The starting design is an 81-residue minibinder against a DUF3142 domain-containing protein from Pseudomonas.

Target sequence: MLGLLAGCQPDPATPLDQQLYVWQRQWRPAHEQALAESRADFSTLRVLALQAQPGAGGSRALVDLPRLEADGRPLIAVVRLDGQLPALDLEGARVQIGQMLTDWQAAGVKLTGLEIDHDSASARLSGYTDFLLKLRGQLPSGLKLSITA

Starting binder: MRLDIPRLVRALVDLARKLGRVRIAFRGNGEDDDVVAHLAFSDPEDGEFELTIMDRSGIVAERRVTREELRRILEEFLRRR

Structure prediction before any mutation:
């Protein structure tokens, strides 16, 4: 008689790790309280730092760097690429990313990663791959690079 | 950290009221890819929110919801994880 092993418990559900995107292009005084209140529920901050748009170079988000430095949670800077990649100045975006990283480091802000956010079909083009390879080559080795479609 | 959906909904609504818009990611363990669901919603004037849920297959939900509908959708979506 073949007994079924009823002792195979389902693995406990792996806890989900919720992370907060701070997506505003200009921080306001309300961000102070919002960040403080978010600490109980969100382990990591993902902060919009730079946005590139067709026909224009990148523009920096107006982030309260002292507030961000004081927060202390793991921190990922987010670069948003809007529109179709052939219309973007990707070389200029790479230069601006480097300048942003330098400025944030000078302000004492320590990043664990950089995220590129591009949700267009053009994200499958080889130009995007070339951009990402060049970007990775200019980033500190300890800074993780990720993408979000 | 254990996920408490009613508390999460309260946090999301409070953040949206302060910031105008909230986006969050859920990250899982144990797979080759991080399972990340992005929730992007705002606090529209009539107490409704724009909800977009995405996973690796694309957009799973995109519609205007009330707070109660948001709770139900998050419970269903996260239960399948």
């Amino acid at each position: 008689m073949l007994g079924l092993l009823a002792g195979c418990q389902p693995d406990p559900a792996t806890p989900l790790d919720q992370q907060l995107y701070v997506w505003q292009r200009q921080w306001r005084p309300a961000h102070e309280q919002a960040l403080a209140e978010s600490r109980a529920d969100f382990s990591t901050l993902r902060v919009l730092a730079l946005q590139a748009q067709p026909g224009a170079g990148g523009s920096r988000a107006l982030v309260d760097l002292p507030r961000l430095e004081a927060d202390g949670r793991p921190l990922i800077a987010v670069v948003r690429l809007d529109g179709q990649l052939p219309a973007l100045d990707l070389e200029g975006a790479r230069v601006q990313i480097g300048q942003m990283l330098t400025d944030w480091q000078a302000a004492g802000v320590k990043l664990t990663g950089l995220e590129i956010d591009h949700d267009s079909a053009s994200a499958r083009l080889s130009g995007y791959t070339d951009f990402l390879l060049k970007l990775r080559g200019q980033l500190p080795s300890g800074l993780k690079l990720s993408i979000t479609a | 950290m254990r996920l408490d959906i009613p508390r999460l909904v309260r946090a999301l609504v409070d953040l949206a009221r302060k910031l105008g818009r909230v986006r969050i990611a859920f990250r899982g363990n144990g797979e080759d890819d991080d399972v990340v669901a992005h929730l992007a919603f705002s606090d529209p004037e009539d107490g409704e929110f724009e909800l977009t849920i995405m996973d690796r297959s694309g957009i799973v939900a995109e519609r205007r919801v009330t707070r109660e509908e948001l709770r139900r959708i998050l419970e269903e979506f996260l239960r399948r994880r």

The binder's first strand pairs with a target strand, forming backbone hydrogen bonds to target Asp17, Gln19 and Tyr21. Its first helix lays nonpolar side chains against target Leu20, Ala34 and Phe42, with salt bridges to target Glu37 and Asp41 alongside. All structures and binding outcomes here are computational estimates, and none has been measured. Each variant is made from, and compared with, the best design so far, called the reference.

## Variant 1: L19N

Leu19, in the binder's first helix, rests against target Gln24, His31 and Ala34. With asparagine there, the design comes out far behind in the prediction. No reliable bound arrangement emerges, perhaps because a polar amide cannot replace leucine's nonpolar packing.

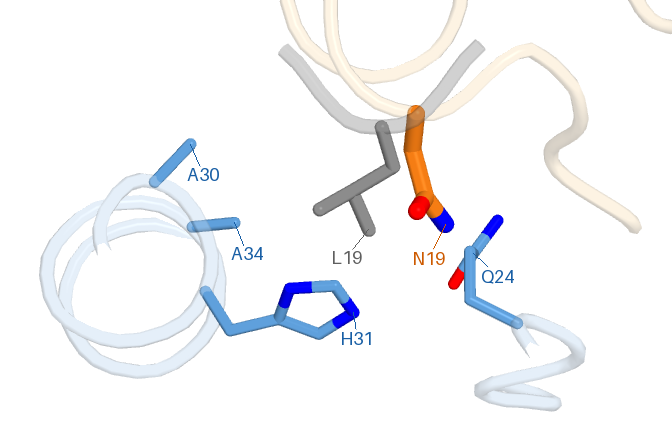
L19N, overlaid on the earlier pose, with the old side chain gray, the new one orange, and target Gln24, Ala30, His31 and Ala34 blue. In every panel, a dashed line is a polar contact in that particular model; some don't hold up in repeat predictions, and the text doesn't count them.

## Variant 2: L8M, K18E, R23S, L78F

The binder's helical Leu8 and Leu78 touch target Phe42 and Leu16, respectively, while its Lys18 and Arg23 form salt bridges with target Glu37 and Asp117. The modelled interaction gets much weaker, leaving the binder's placement uncertain. Removing both charge pairs is a plausible cause, but no single mutation can be blamed.

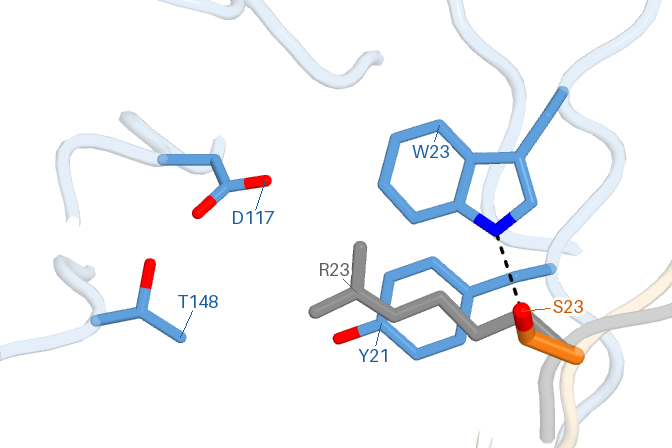
R23S beside target Tyr21, Trp23 and Asp117.

## Variant 3: L15F, I24V

Binder Leu15 in the helix and Ile24 in the strand both meet target Leu20 and Phe42. Changing them together is predicted to be very damaging, and no convincing complex forms. A larger ring beside a shortened neighbour may fit this shared patch poorly.

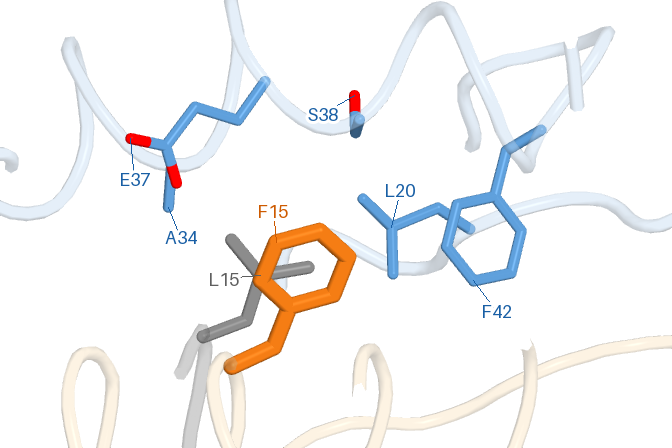
L15F among target Leu20, Ala34, Ser38 and Phe42.

## Variant 4: R23K, A25K

On the binder's pairing strand, Arg23 touches target Tyr21, Trp23 and Asp117, and Ala25 lies against the same tyrosine. The variant is a better predicted binder and becomes the reference. Binder Lys23 keeps arginine's contacts, while Lys25 retains the tyrosine contact but approaches the like-charged target Arg46. Small gains elsewhere, including binder Leu19 reaching target Ala30, may contribute.

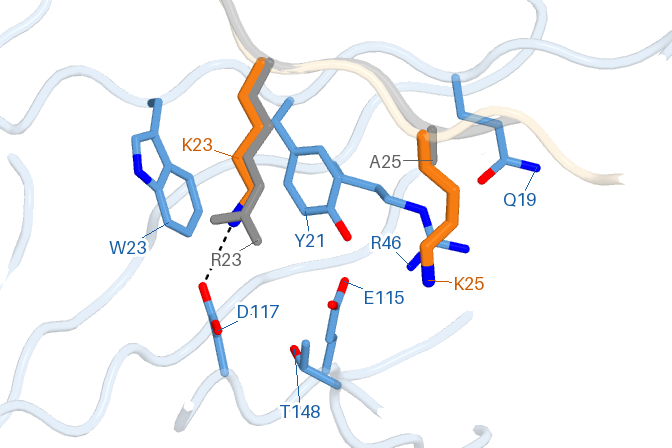
R23K and A25K near target Tyr21, Trp23, Arg46 and Asp117.

## Variant 5: K25R, R27V

Binder Lys25 and Arg27 both sit near target Arg46, and Arg27 also lies along target Asp17 and Gln19. This pair of mutations comes out ahead in the prediction and is carried forward. Binder Arg25 adds a hydrogen bond to target Tyr21 and a salt bridge to Glu115, while binder Val27 keeps the backbone pairing. Either the new bonds or reduced repulsion at position 27 could explain the gain.

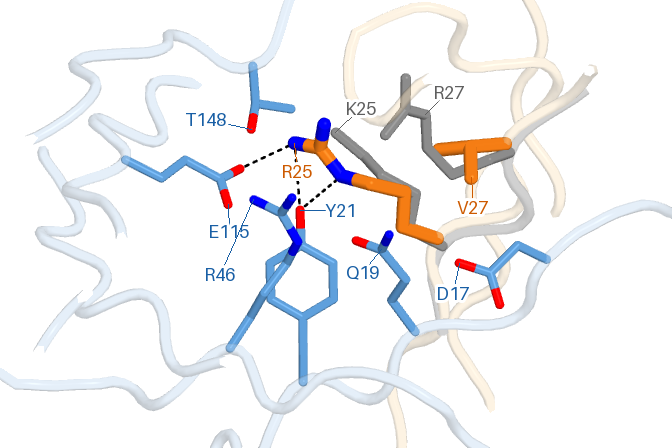
K25R and R27V with target Asp17, Gln19, Tyr21, Arg46 and Glu115.

## Variant 6: K23F

Binder Lys23 lies across target Tyr21 and Trp23 and pairs with Asp117. Phenylalanine is predicted to be tolerated, without advantage, so the reference stands. The ring keeps both aromatic contacts, which may compensate for the lost salt bridge.

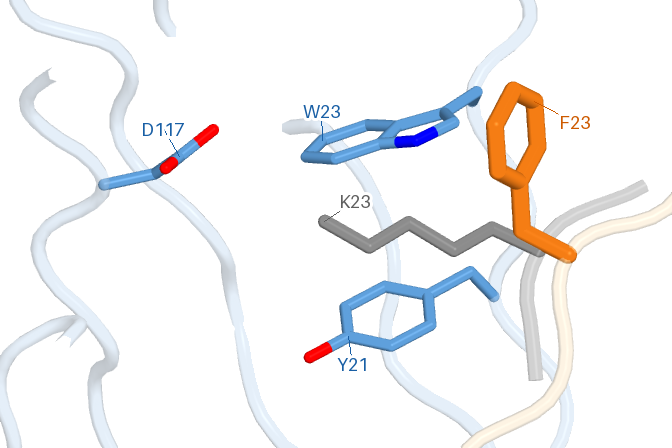
K23F against target Tyr21, Trp23 and Asp117.

## Variant 7: K18E, V27I

The binder's helical Lys18 pairs with target Glu37, and its Val27 backbone bonds to target Asp17. The result is a far poorer predicted binder with no dependable placement. Repulsion between the new glutamate and target Glu37 would fit both this result and variant 2, although neither isolates K18E.

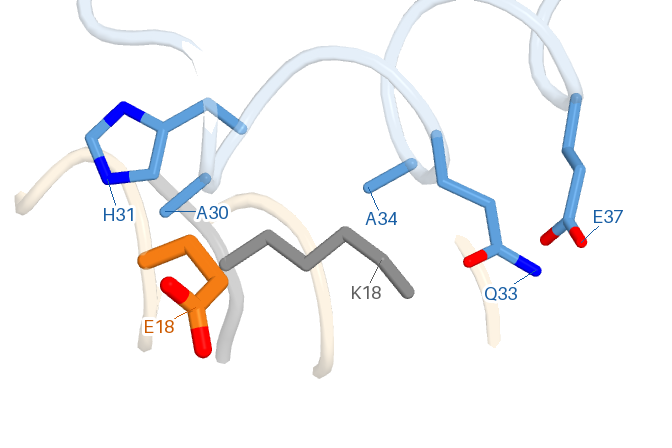
K18E near target Gln33, Ala34 and Glu37.

## Variant 8: R25A

Binder Arg25 contacts target Gln19, Tyr21, Arg46 and Glu115. On returning to alanine, the modelled interaction gets stronger, giving a new reference. Position 25 keeps only its backbone bond, but binder Arg7, Ala11 and Asp32 gain contacts with target Ala40, Phe42 and Arg46, respectively. Relief of crowding or repulsion near target Arg46 may outweigh the lost bonds. The gains in variants 4 and 5 may therefore owe more to the accompanying mutations.

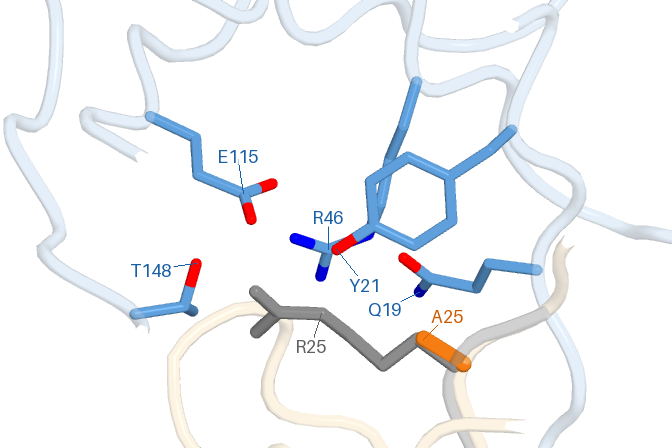
R25A beside target Gln19, Tyr21, Arg46 and Glu115.

## Variant 9: L3T, L8Y, G30I, D32Q

The binder's helical Leu8 touches target Phe42. In the binder's loops, Leu3 grazes target Gln18, Gly30 has no consistent partner, and Asp32 hydrogen-bonds to target Gln19 and Arg46. The combination falls far behind in the prediction. Without a trustworthy complex, the contacts cannot reveal which mutation is responsible.

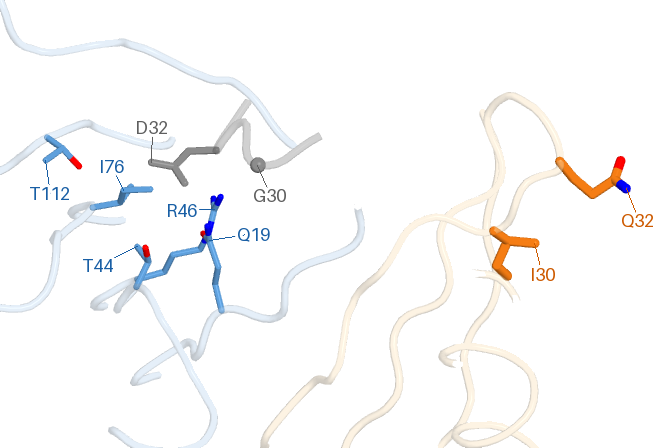
D32Q and G30I, overlaid on the earlier pose, near target Gln19, Arg46 and Ile76.

## Variant 10: A25F, D33E

Binder Ala25 bonds through its backbone to target Gln19, while loop residue Asp33 brushes target Ser146. These mutations are predicted to be strongly damaging. The new ring reaches target Tyr21 and Arg46, but binder Glu33 finds no stable partner and Lys23 loses its salt bridge. Bulk at position 25 may disturb neighbouring contacts, though D33E could contribute.

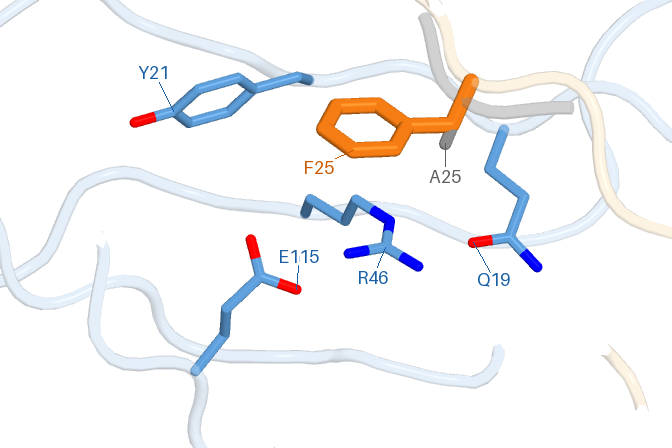
A25F with target Gln19, Tyr21 and Arg46.

## Variant 11: L3K, D32I

Binder Leu3 lightly touches target Gln18, and binder Asp32 meets target Gln19, Arg46 and Ile76. The variant comes out about level in the prediction and is not retained. Binder Lys3 makes no lasting contact. Ile32 loses the bond to target Gln19 but reaches target Lys144, which also pairs with binder Glu31, so gains may offset losses.

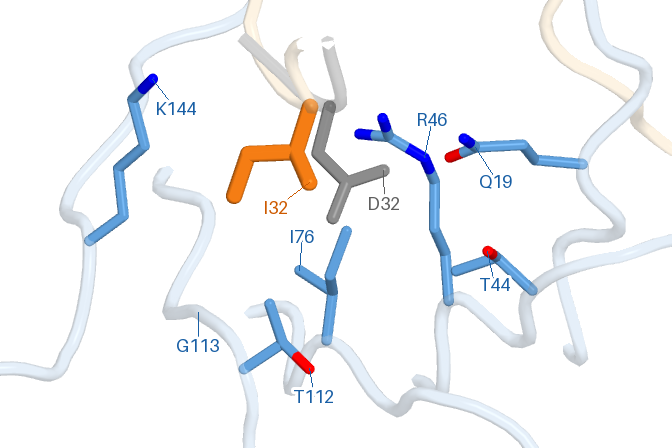
D32I near target Gln19, Arg46, Ile76 and Lys144.

## Variant 12: M1Q, R7M, R21K, N29E

Binder Arg7 bonds to target Ala40 and Asp41, and binder Arg21 makes a backbone hydrogen bond to target Gln24. The binder's loop residues Met1 and Asn29 have little contact. The modelled interaction gets weaker. All four replacements merely skim the target, and the lost polar bonds offer a likely explanation.

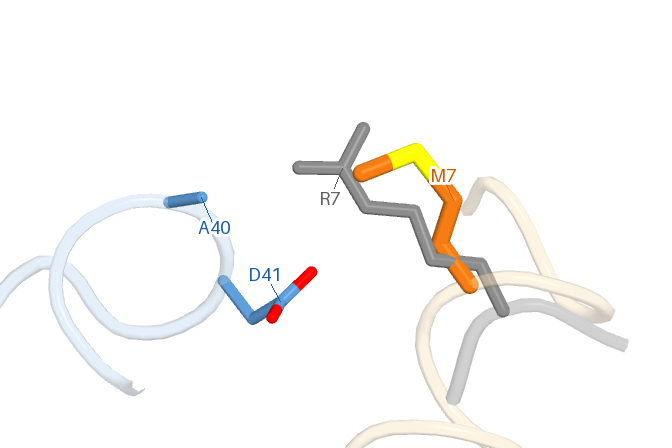
R7M beside target Ala40 and Asp41.

## Variant 13: L3V, K18Q, R21M, I24V

Binder Leu3 grazes target Gln18, Lys18 pairs with target Glu37, Arg21 bonds to target Gln24, and Ile24 meets target Leu20 and Phe42. Together the mutations are predicted to be advantageous, and all enter the reference.

Binder Val3 now touches target Leu16, and binder Gln18 hydrogen-bonds to target Ala34 and Glu37. On the binder's strand, Met21 adds packing against target Trp23, while Val24 meets target Gln18 and Phe42. Credit cannot be divided, but valine's acceptance here points toward L15F as the trouble in variant 3.

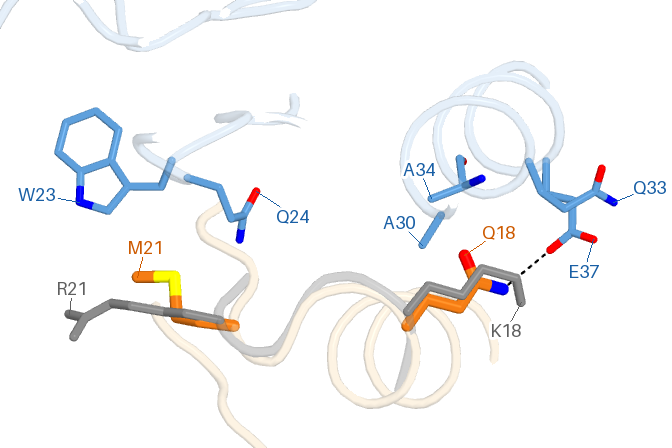
K18Q and R21M with target Trp23, Gln24, Ala34 and Glu37.

## Variant 14: K23D, D33N

Binder Lys23 pairs with target Asp117, while binder Asp33 skims target Lys144 and Ser146. This variant is a much poorer predicted binder. Binder Asp23 gains a hydrogen bond to target Trp23, and Asn33 settles against target Ser146, but the salt bridge disappears. Placing a carboxylate near target Asp117 probably costs more than these contacts return.

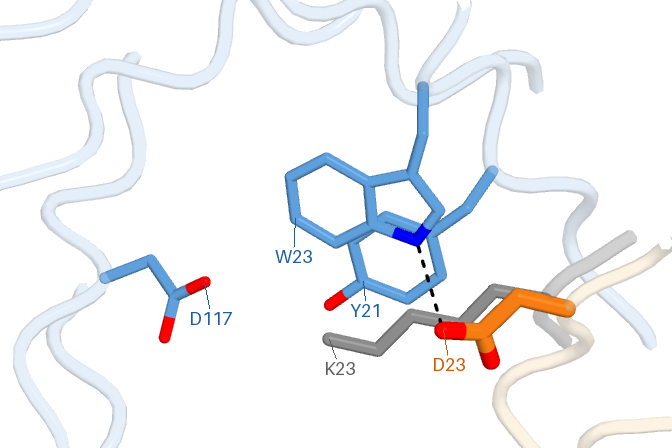
K23D near target Tyr21, Trp23 and Asp117.

## Variant 15: G28D

Gly28, in a binder loop, has only glancing contact with target Leu16. The modelled interaction is essentially unchanged, and glycine stays. Aspartate touches the same leucine just as lightly, suggesting that this position is peripheral.

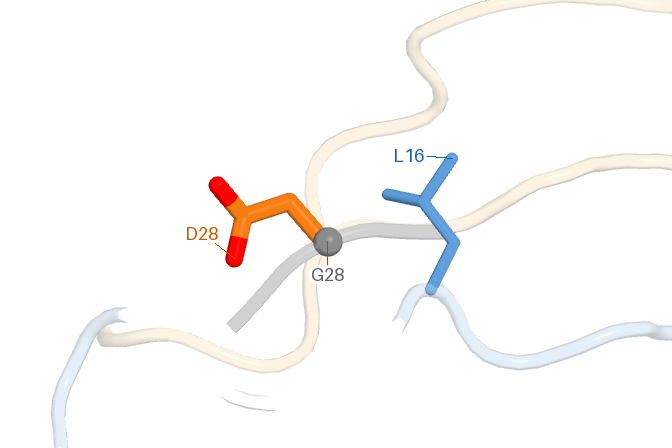
G28D beside target Leu16.

## Variant 16: K23E, E48R

Binder Lys23 contacts target Tyr21, Trp23 and Asp117, whereas the binder's loop residue Glu48 has no regular target partner. The design comes out behind in the prediction. Binder Arg48 remains unengaged, and Glu23 hydrogen-bonds to target Trp23 but lacks the salt bridge. Since neutral phenylalanine is tolerated here, charge repulsion is a likelier cause than the missing bridge alone.

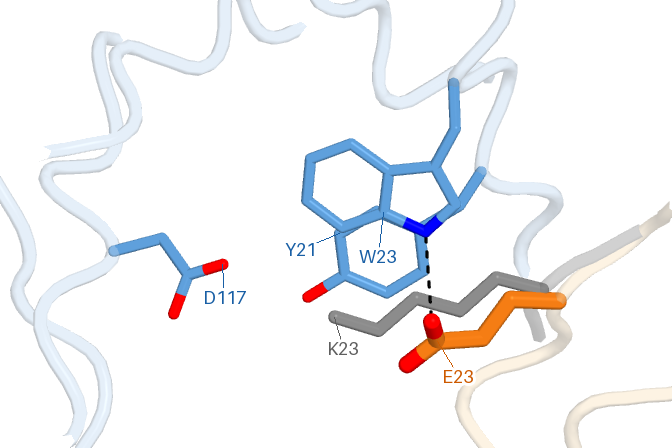
K23E with target Tyr21, Trp23 and Asp117.

## Variant 17: L19N, K23F, A25S, F26K

Binder Leu19 rests on target Gln24, Ala30, His31 and Ala34. Along the binder's strand, Lys23 and Ala25 touch target Tyr21, and Phe26 covers target Leu16 and Gln18. The set is predicted to be severely damaging. The binder shifts, its Asn19 scarcely reaches the target, and its helix loses contacts with target Asp41 and Phe42. L19N is a likely contributor, given its effect alone.

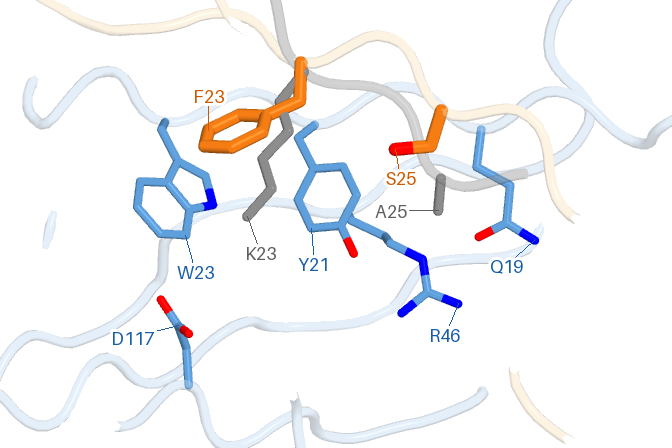
K23F and A25S near target Gln19, Tyr21, Trp23 and Asp117.

## What the target wants

Variant 13 is the best design overall and a far better predicted binder than the start. It carries L3V, K18Q, R21M, R23K, I24V and R27V.

Final binder: MRVDIPRLVRALVDLARQLGMVKVAFVGNGEDDDVVAHLAFSDPEDGEFELTIMDRSGIVAERRVTREELRRILEEFLRRR

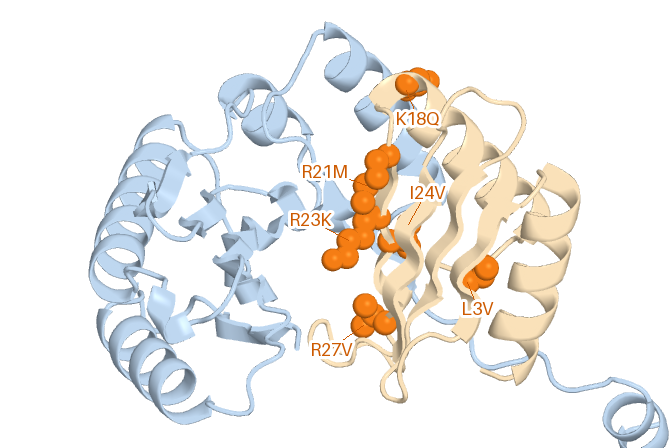
The final complex, with the target pale blue, the binder pale orange, and side chains that differ from the start as orange spheres.

The predictions favor a binder strand whose positions 23, 25 and 27 pair with the backbone of target Tyr21, Gln19 and Asp17. Position 23 suits lysine or phenylalanine against the target's aromatic rings. Position 25 does best with alanine, and neutral valine serves at 27, keeping positive charge away from target Arg46.

They also favor nonpolar packing, with binder Leu8, Ala11, Leu15 and Val24 around target Phe42, binder Leu19 against the target helix, and binder Met21 on target Trp23. At the polar edge, the favored design has Arg7 facing target Asp41 and a hydrogen-bond donor at position 18 facing target Glu37.

The clearest change to avoid is asparagine at binder position 19. Evidence from combined mutations also argues against acidic residues at 18 or 23, bulky rings at 15 or 25, and removal of the charge at 7.